User: What surface does this 82-residue minibinder cover on the Bacillota protein YlbF/YmcA, annotated as controlling the competence regulator ComK?

Target: MVEVENELYVLVEAVKHSNIYKEYDRCKKTLKADPELFRRVNVFRIESYKLNRQPDDGTLQDRLEKFQADNLELTEEPRVRAFLDAELGLCRMIQEINTRLVRGIDFE

Starting binder: SNAAMDAVFEALIEAAKGGYSEEPLQKLLKAVEDAQDEILKEIDELQESDDEDQDEIDEEISKLLFLARFLQALIEAVFKNR

Predicted starting complex, target first:
Amino acid sequence: MVEVENELYVLVEAVKHSNIYKEYDRCKKTLKADPELFRRVNVFRIESYKLNRQPDDGTLQDRLEKFQADNLELTEEPRVRAFLDAELGLCRMIQEINTRLVRGIDFE
Amino acid sequence: SNAAMDAVFEALIEAAKGGYSEEPLQKLLKAVEDAQDEILKEIDELQESDDEDQDEIDEEISKLLFLARFLQALIEAVFKNR
């Protein structure tokens, strides 16, 4: 157990009570109500991750643009767009928290 | 995949103790890459299973995406401080 366990608990609860997290959770529940759509979105998320992880040999941007074009019908669906936008917002909040922790601790 | 996340956390603590010096930082970056590979392997296995549990797949994807953002935040923090 970490020495700052209570402070970590409070931070996690604050994230869960944030409007960003509530929107993410609401959008996911809406998406899960259509199990086939949820499955298709999961495939898209996996393939998007795999593509974005590839090294850039000078063609990565073109391949990303083609992938986006190929999936436009899925990503323009209102429930899917809302979920993907909410997920990005939550990921950005988590990224900011992590950045502030790393920069705020001086290990000199 | 929880074990993979624990390994990243332990490597982060060790890198931070060393002030993000080259060797501990390289070990942290490798641990993050290894964790991503393990999570992808777990997702492939779940997609091949007869029940293809979408809730479990979603959980693993979420770990993958948050880990990628953690890596990005770490790189930005370390490079801007170095």

Expert: It covers a mostly helical face, from target Y24 to R53 and from F83 to loop residue F107, mixing hydrophobic patches with lysines and arginines. All structures and binding effects here are computed, not measured.

User: Binder N81, in helix 3, grazes target R103. I claim N81Q would impair recognition. True?

Expert: Not true; predicted recognition stays steady. Glutamine only brushes target R103 and D106, probably too lightly to matter. The baseline, the best design so far, remains the starting binder.

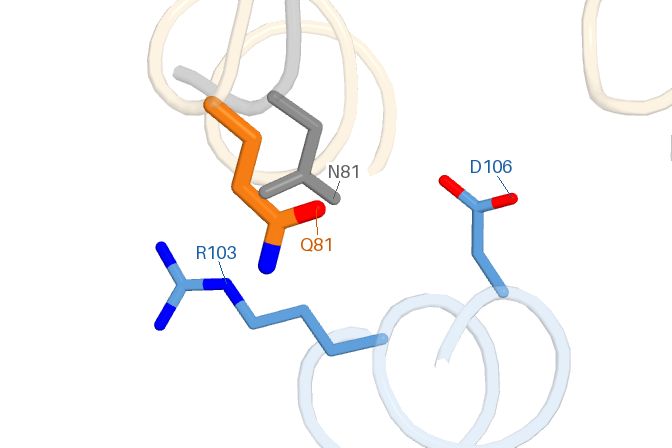
N81Q near target R103 and D106, with the old side chain gray, the new orange and target residues blue. The close-ups each come from a single predicted structure, whose polar contacts are dashed; only those that persist from model to model count as bonds in the text.

User: Binder A68, in helix 3, hardly reaches target Y49. Should I expect A68I to leave binding intact, or change it?

Expert: Expect a change for the better. Isoleucine packs against Y49, plausibly filling space beside the ring. The pose also shifts, bringing binder L12 against target V102. This variant becomes the baseline.

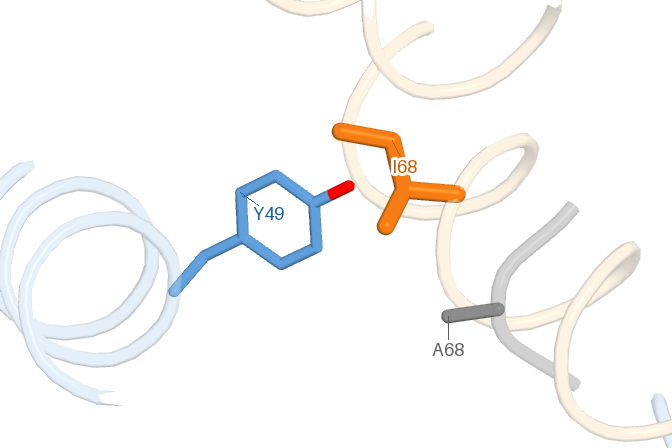
A68I beside target Y49, with the old binder overlaid on the new pose.

User: Binder L12, in helix 1, meets target V102, while F70, in helix 3, meets target C91, I94 and Q95. Is L12N+F70M tighter, looser or the same?

Expert: Looser, by prediction. Asparagine leaves V102, and methionine keeps C91 and I94 but loses Q95. Reduced hydrophobic packing may explain it, though either substitution could be responsible.

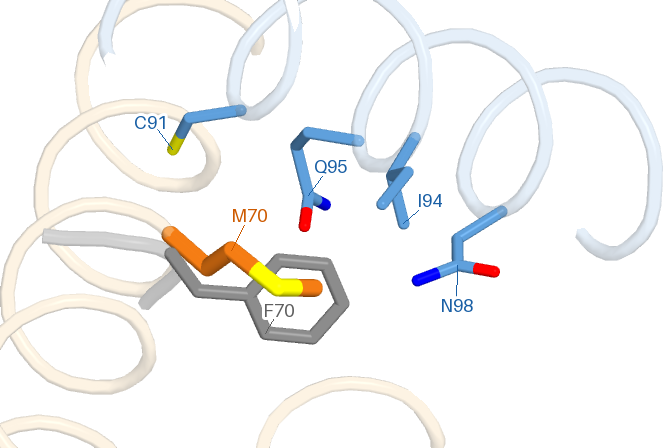
F70M with target C91, I94, Q95 and N98.

User: Binder E59, in helix 3, forms salt bridges with target K28 and K32. Would E59Y mature affinity?

Expert: No, predicted affinity stays flat. Tyrosine lies against K32, perhaps offsetting the lost bridges.

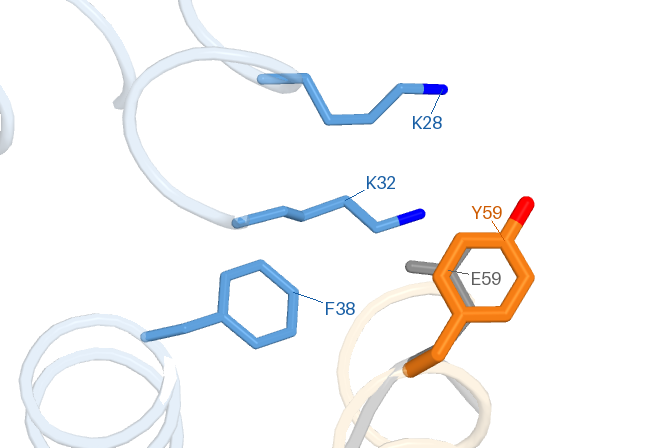
E59Y with target K28, K32 and F38.

User: Binder E33, in helix 2, pairs with target R53. Is E33Q beneficial, detrimental or neutral?

Expert: Neutral in the model. Uncharged glutamine only skims R53, suggesting that this bridge contributes little.

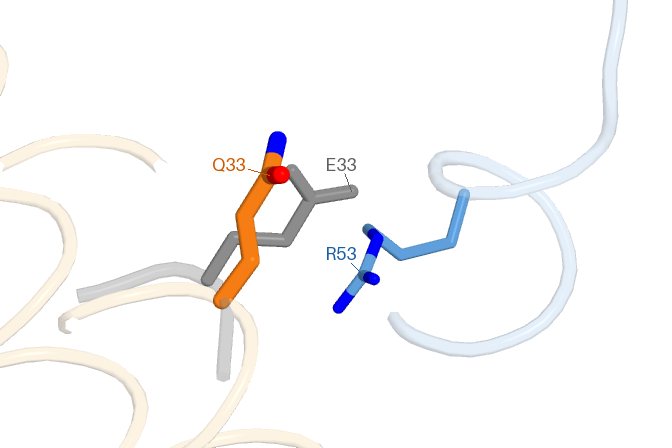
E33Q beside target R53.

User: In helix 3, binder A77 touches target Q95 and T99, and N81 now hydrogen-bonds to target E96 and R103. Is it true that A77I+N81Q would impair recognition?

Expert: No; predicted recognition improves. Isoleucine offers Q95 and T99 more nonpolar surface, while glutamine hydrogen-bonds to T99 and rests on R103. N81Q alone was neutral, but before the pose shifted, so neither substitution gets sole credit. Both join A68I in the baseline.

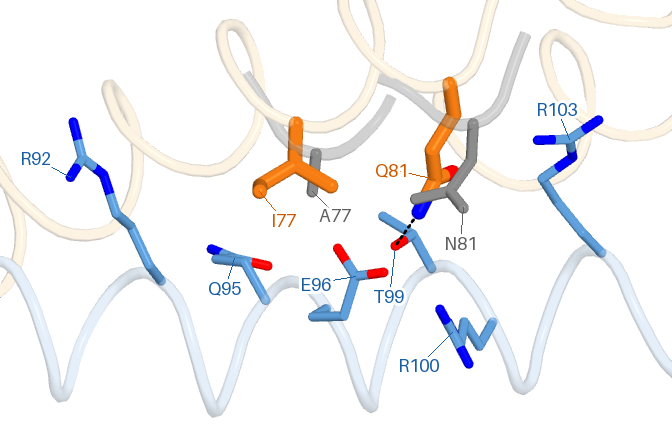
A77I+N81Q with target Q95, E96, T99 and R103.

User: Binder Q47, in helix 2, contacts target I46, and I68 contacts target Y49. Should I expect Q47E+I68Y to change binding?

Expert: Expect it to stay intact. Glutamate largely withdraws from I46, while tyrosine still covers Y49, which apparently accepts either bulky neighbor. The baseline stands.

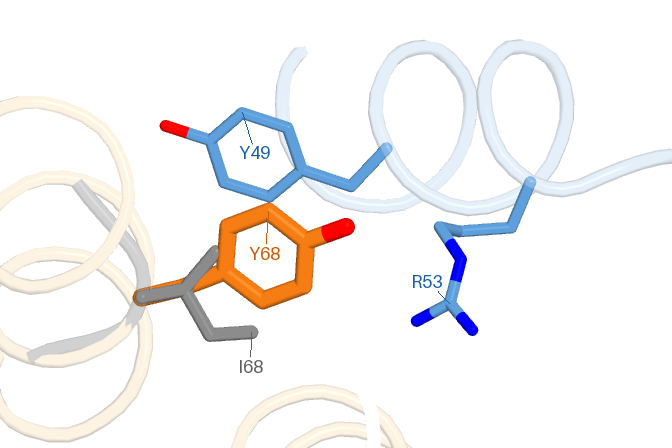
I68Y with target Y49 and R53.

User: Binder L12 rests on target V102, and D37, in helix 2, bridges to target R53. What is the verdict on L12F+D37E?

Expert: The same predicted binding. Phenylalanine touches V102 and adds target T99, while glutamate retains the bridge. Both preserve the original chemistry, which probably explains the tolerance.

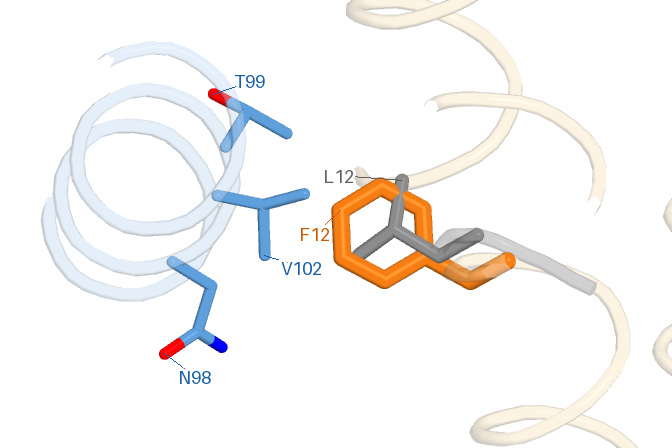
L12F with target N98, T99 and V102.

User: Binder F66, in helix 3, nestles among target Y24, E87, L90 and C91. Is F66Y affinity-maturing?

Expert: No, computed affinity is level. Tyrosine loses Y24 but keeps the others, so the ring seems to matter more than the added hydroxyl.

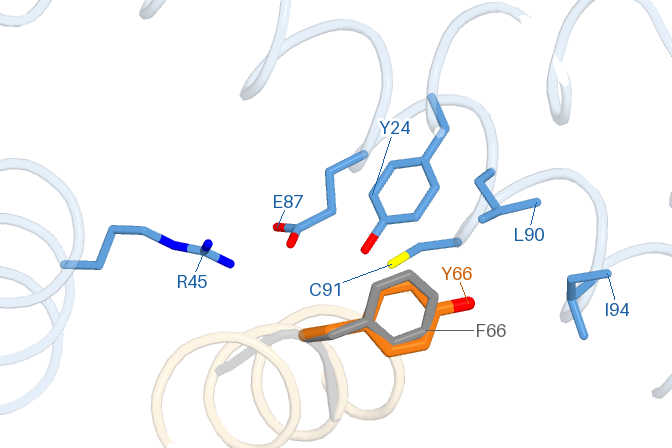
F66Y with target Y24, E87, L90 and C91.

User: Binder L12 touches target V102. D58, in helix 3, contacts target F38 and N42 and forms a salt bridge with R39. Which label fits L12F+D58N?

Expert: Neutral, as predicted. Phenylalanine again adds target T99. Asparagine, similar in shape to aspartate, keeps everything except the bridge, so that charge looks dispensable in this combination.

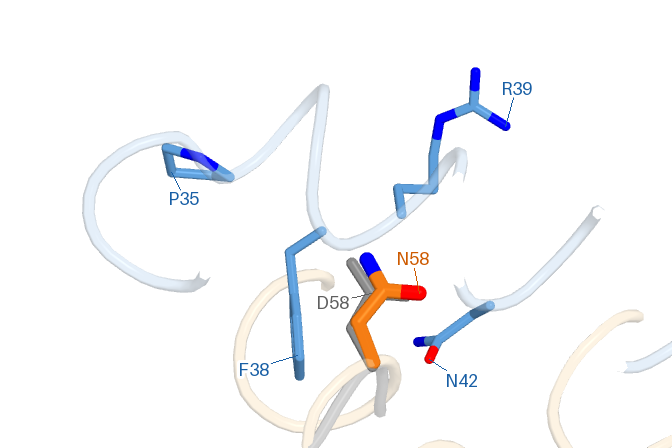
D58N with target F38, R39 and N42.

User: Binder L74, in helix 3, leans on target Q95. L74A would impair recognition: true?

Expert: True, predicted recognition suffers. Alanine scarcely reaches Q95, and binder F70 loses target C91. Leucine may help seat the surrounding helix.

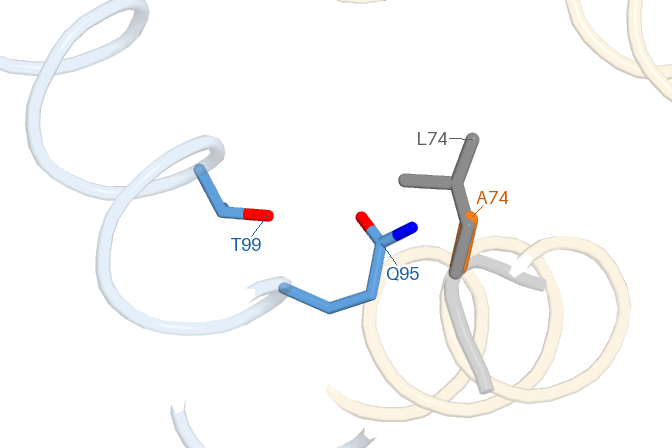
L74A with target Q95 and T99.

User: Given that same leucine against target Q95, should I expect L74K to leave binding intact?

Expert: Expect a change for the worse. Lysine touches Q95 and even hydrogen-bonds to it, but binder Y20 loses target R103 and binder F66 loses target Y24. A polar bond apparently cannot replace leucine's fit.

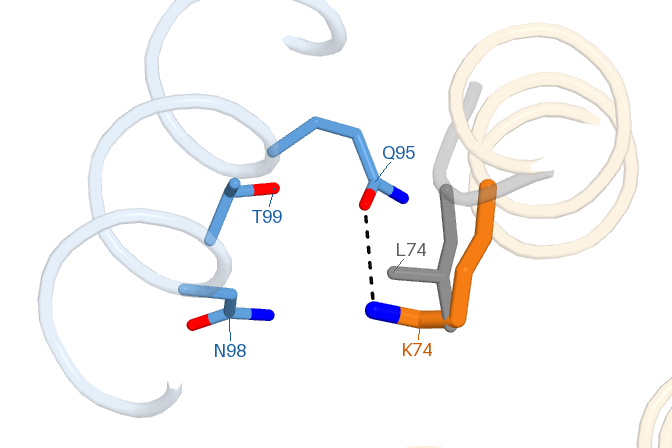
L74K with target Q95, N98 and T99.

User: With binder L12 on target V102 and L74 on target Q95, is L12S+L74M tighter, looser or the same?

Expert: Looser in the prediction. Serine makes no lasting contact. Methionine keeps Q95, but binder F70 and A73 lose target C91. Either substitution could weaken the packing.

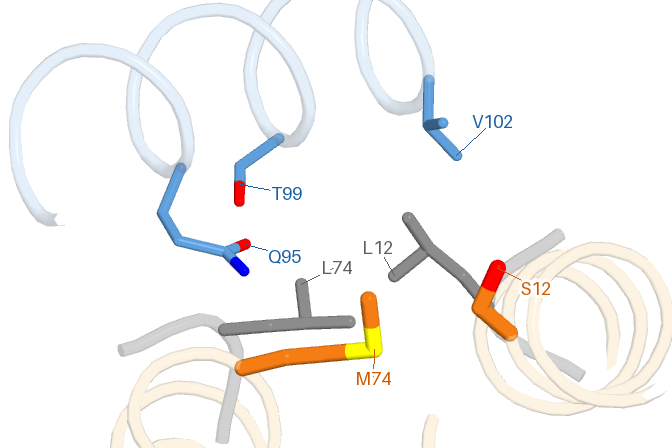
L12S+L74M with target Q95, T99 and V102.

User: In helix 3, binder L65 sits against target N42, R45 and I46, and F70 against target C91, I94 and Q95. Would L65F+F70L mature affinity?

Expert: No, it sharply erodes predicted affinity. The binder docks differently, with F65 on target E87 and C91, and L70 just grazing target N98. The two sites probably need distinct shapes, though their effects are not separated.

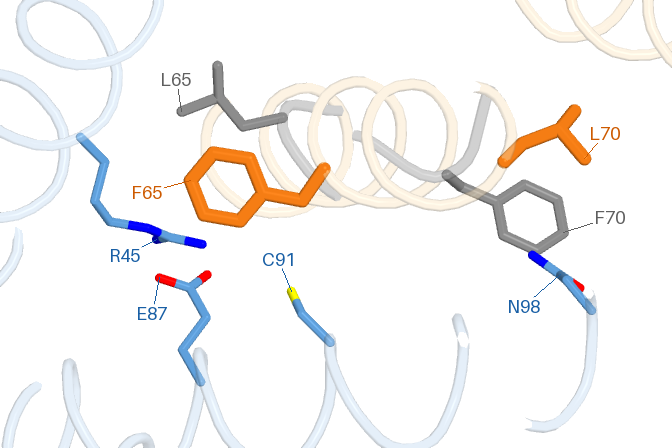
L65F+F70L with target R45, E87, C91 and N98, the old binder overlaid on the new pose.

User: Binder L74 contacts target Q95. How would you label L74V?

Expert: Detrimental, the model says. Valine still touches Q95, but binder F70 loses target C91, and binder Q81 loses its hydrogen bond to target T99. Leucine's particular shape seems to matter beyond hydrophobicity.

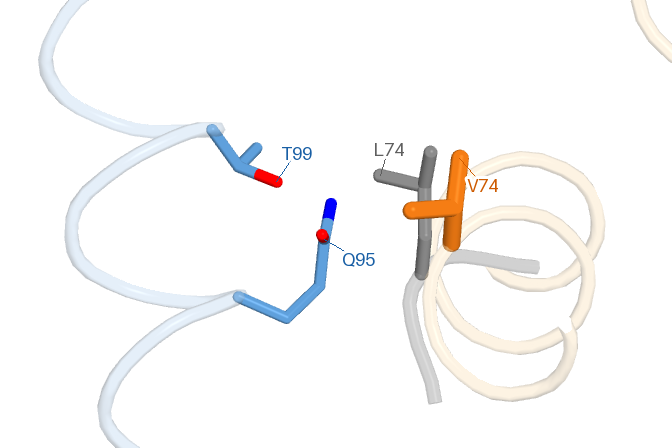
L74V with target Q95 and T99.

User: Binder K17, in helix 1, lies on target F107, and A73, in helix 3, on target C91. I claim K17Y+A73W would impair recognition. True?

Expert: True, and the predicted loss is large. Tyrosine finds no stable partner. Tryptophan spreads across target L88, C91, R92 and Q95, while binder R69 leaves C91 and approaches the like-charged target R45. Crowding is plausible, but losing F107 may contribute too.

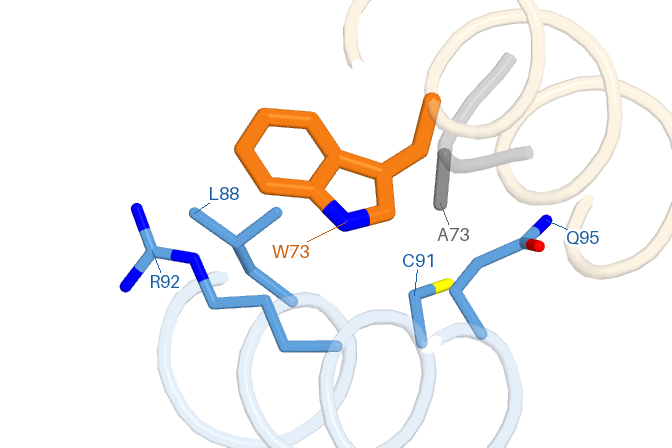
A73W with target L88, C91, R92 and Q95.

User: Binder L65 contacts target N42, R45 and I46, and F66 contacts target Y24, E87, L90 and C91. Should I expect L65Y+F66W to change binding?

Expert: Expect it to become much worse. Tryptophan keeps those partners and hydrogen-bonds to Y24 and E87, but tyrosine retains only R45. Both variants with a ring at 65 fare far worse, hinting at poor fit, although each includes another substitution.

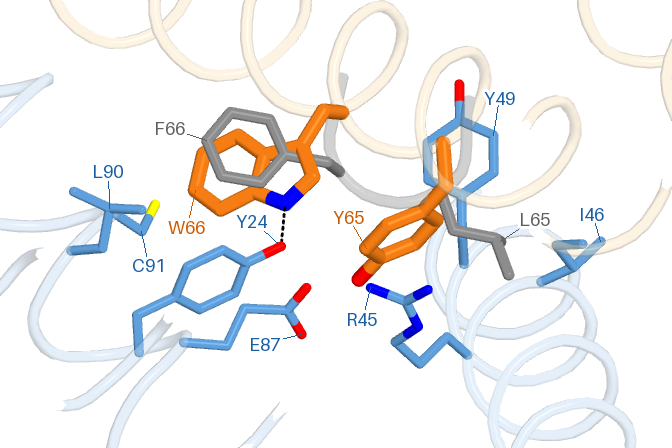
L65Y+F66W with target Y24, R45, I46, E87, L90 and C91.

User: In helix 1, binder F9 brushes target V102, and A16 brushes target V102 and R103. What is the verdict on F9A+A16L?

Expert: Looser predicted binding. Alanine loses contact, leucine presses on V102, and binder Y20 leaves R103. Removing phenylalanine might also disturb the binder's own packing, but the contacts don't settle the cause.

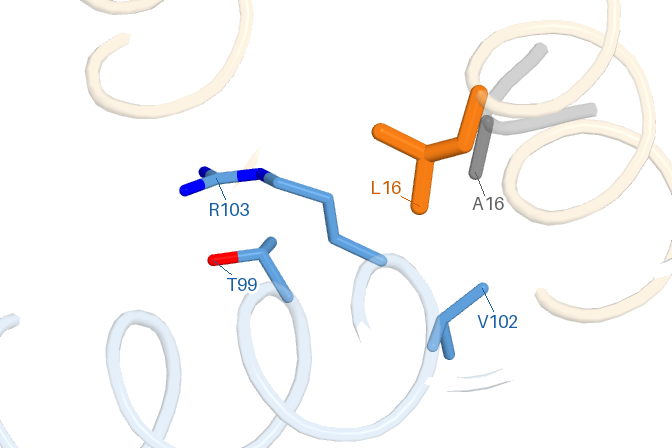
A16L with target T99, V102 and R103.

User: Which design is best overall?

Expert: The baseline carrying A68I+A77I+N81Q. It is predicted to bind far better than the start, with a confidently modelled interface.

Final binder: SNAAMDAVFEALIEAAKGGYSEEPLQKLLKAVEDAQDEILKEIDELQESDDEDQDEIDEEISKLLFLIRFLQALIEIVFKQR

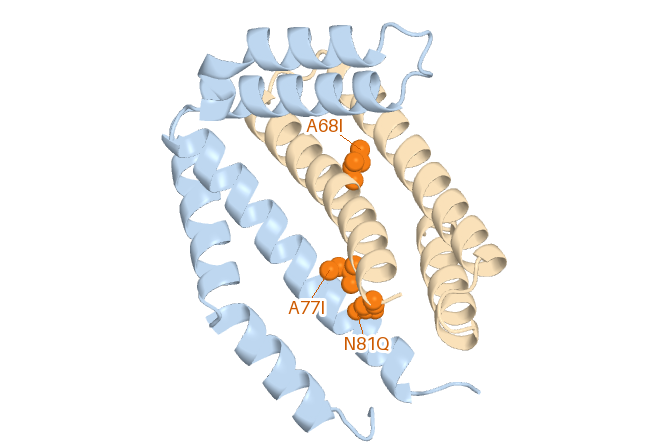
The final complex, target pale blue and binder pale orange, with side chains that differ from the start as orange spheres.

User: What does this target want from a binder?

Expert: The predictions favor well-fitted nonpolar side chains along binder helix 3. Keep leucine at 65 against target N42, R45 and I46, phenylalanine or tyrosine at 66 against target L90 and C91, and phenylalanine at 70 against target I94. Position 68 favors isoleucine or tyrosine on target Y49, and 74 favors leucine on target Q95. Isoleucine at 77 with glutamine at 81 suits the area around target T99, and leucine or phenylalanine at 12 covers target V102.

Binder salt bridges at 33, 58 and 59 each appear replaceable. Avoid alanine, valine or lysine at 74. On the evidence of paired substitutions only, the predictions also discourage rings at 65, tryptophan at 73, nonaromatic residues at 70 and small polar residues at 12.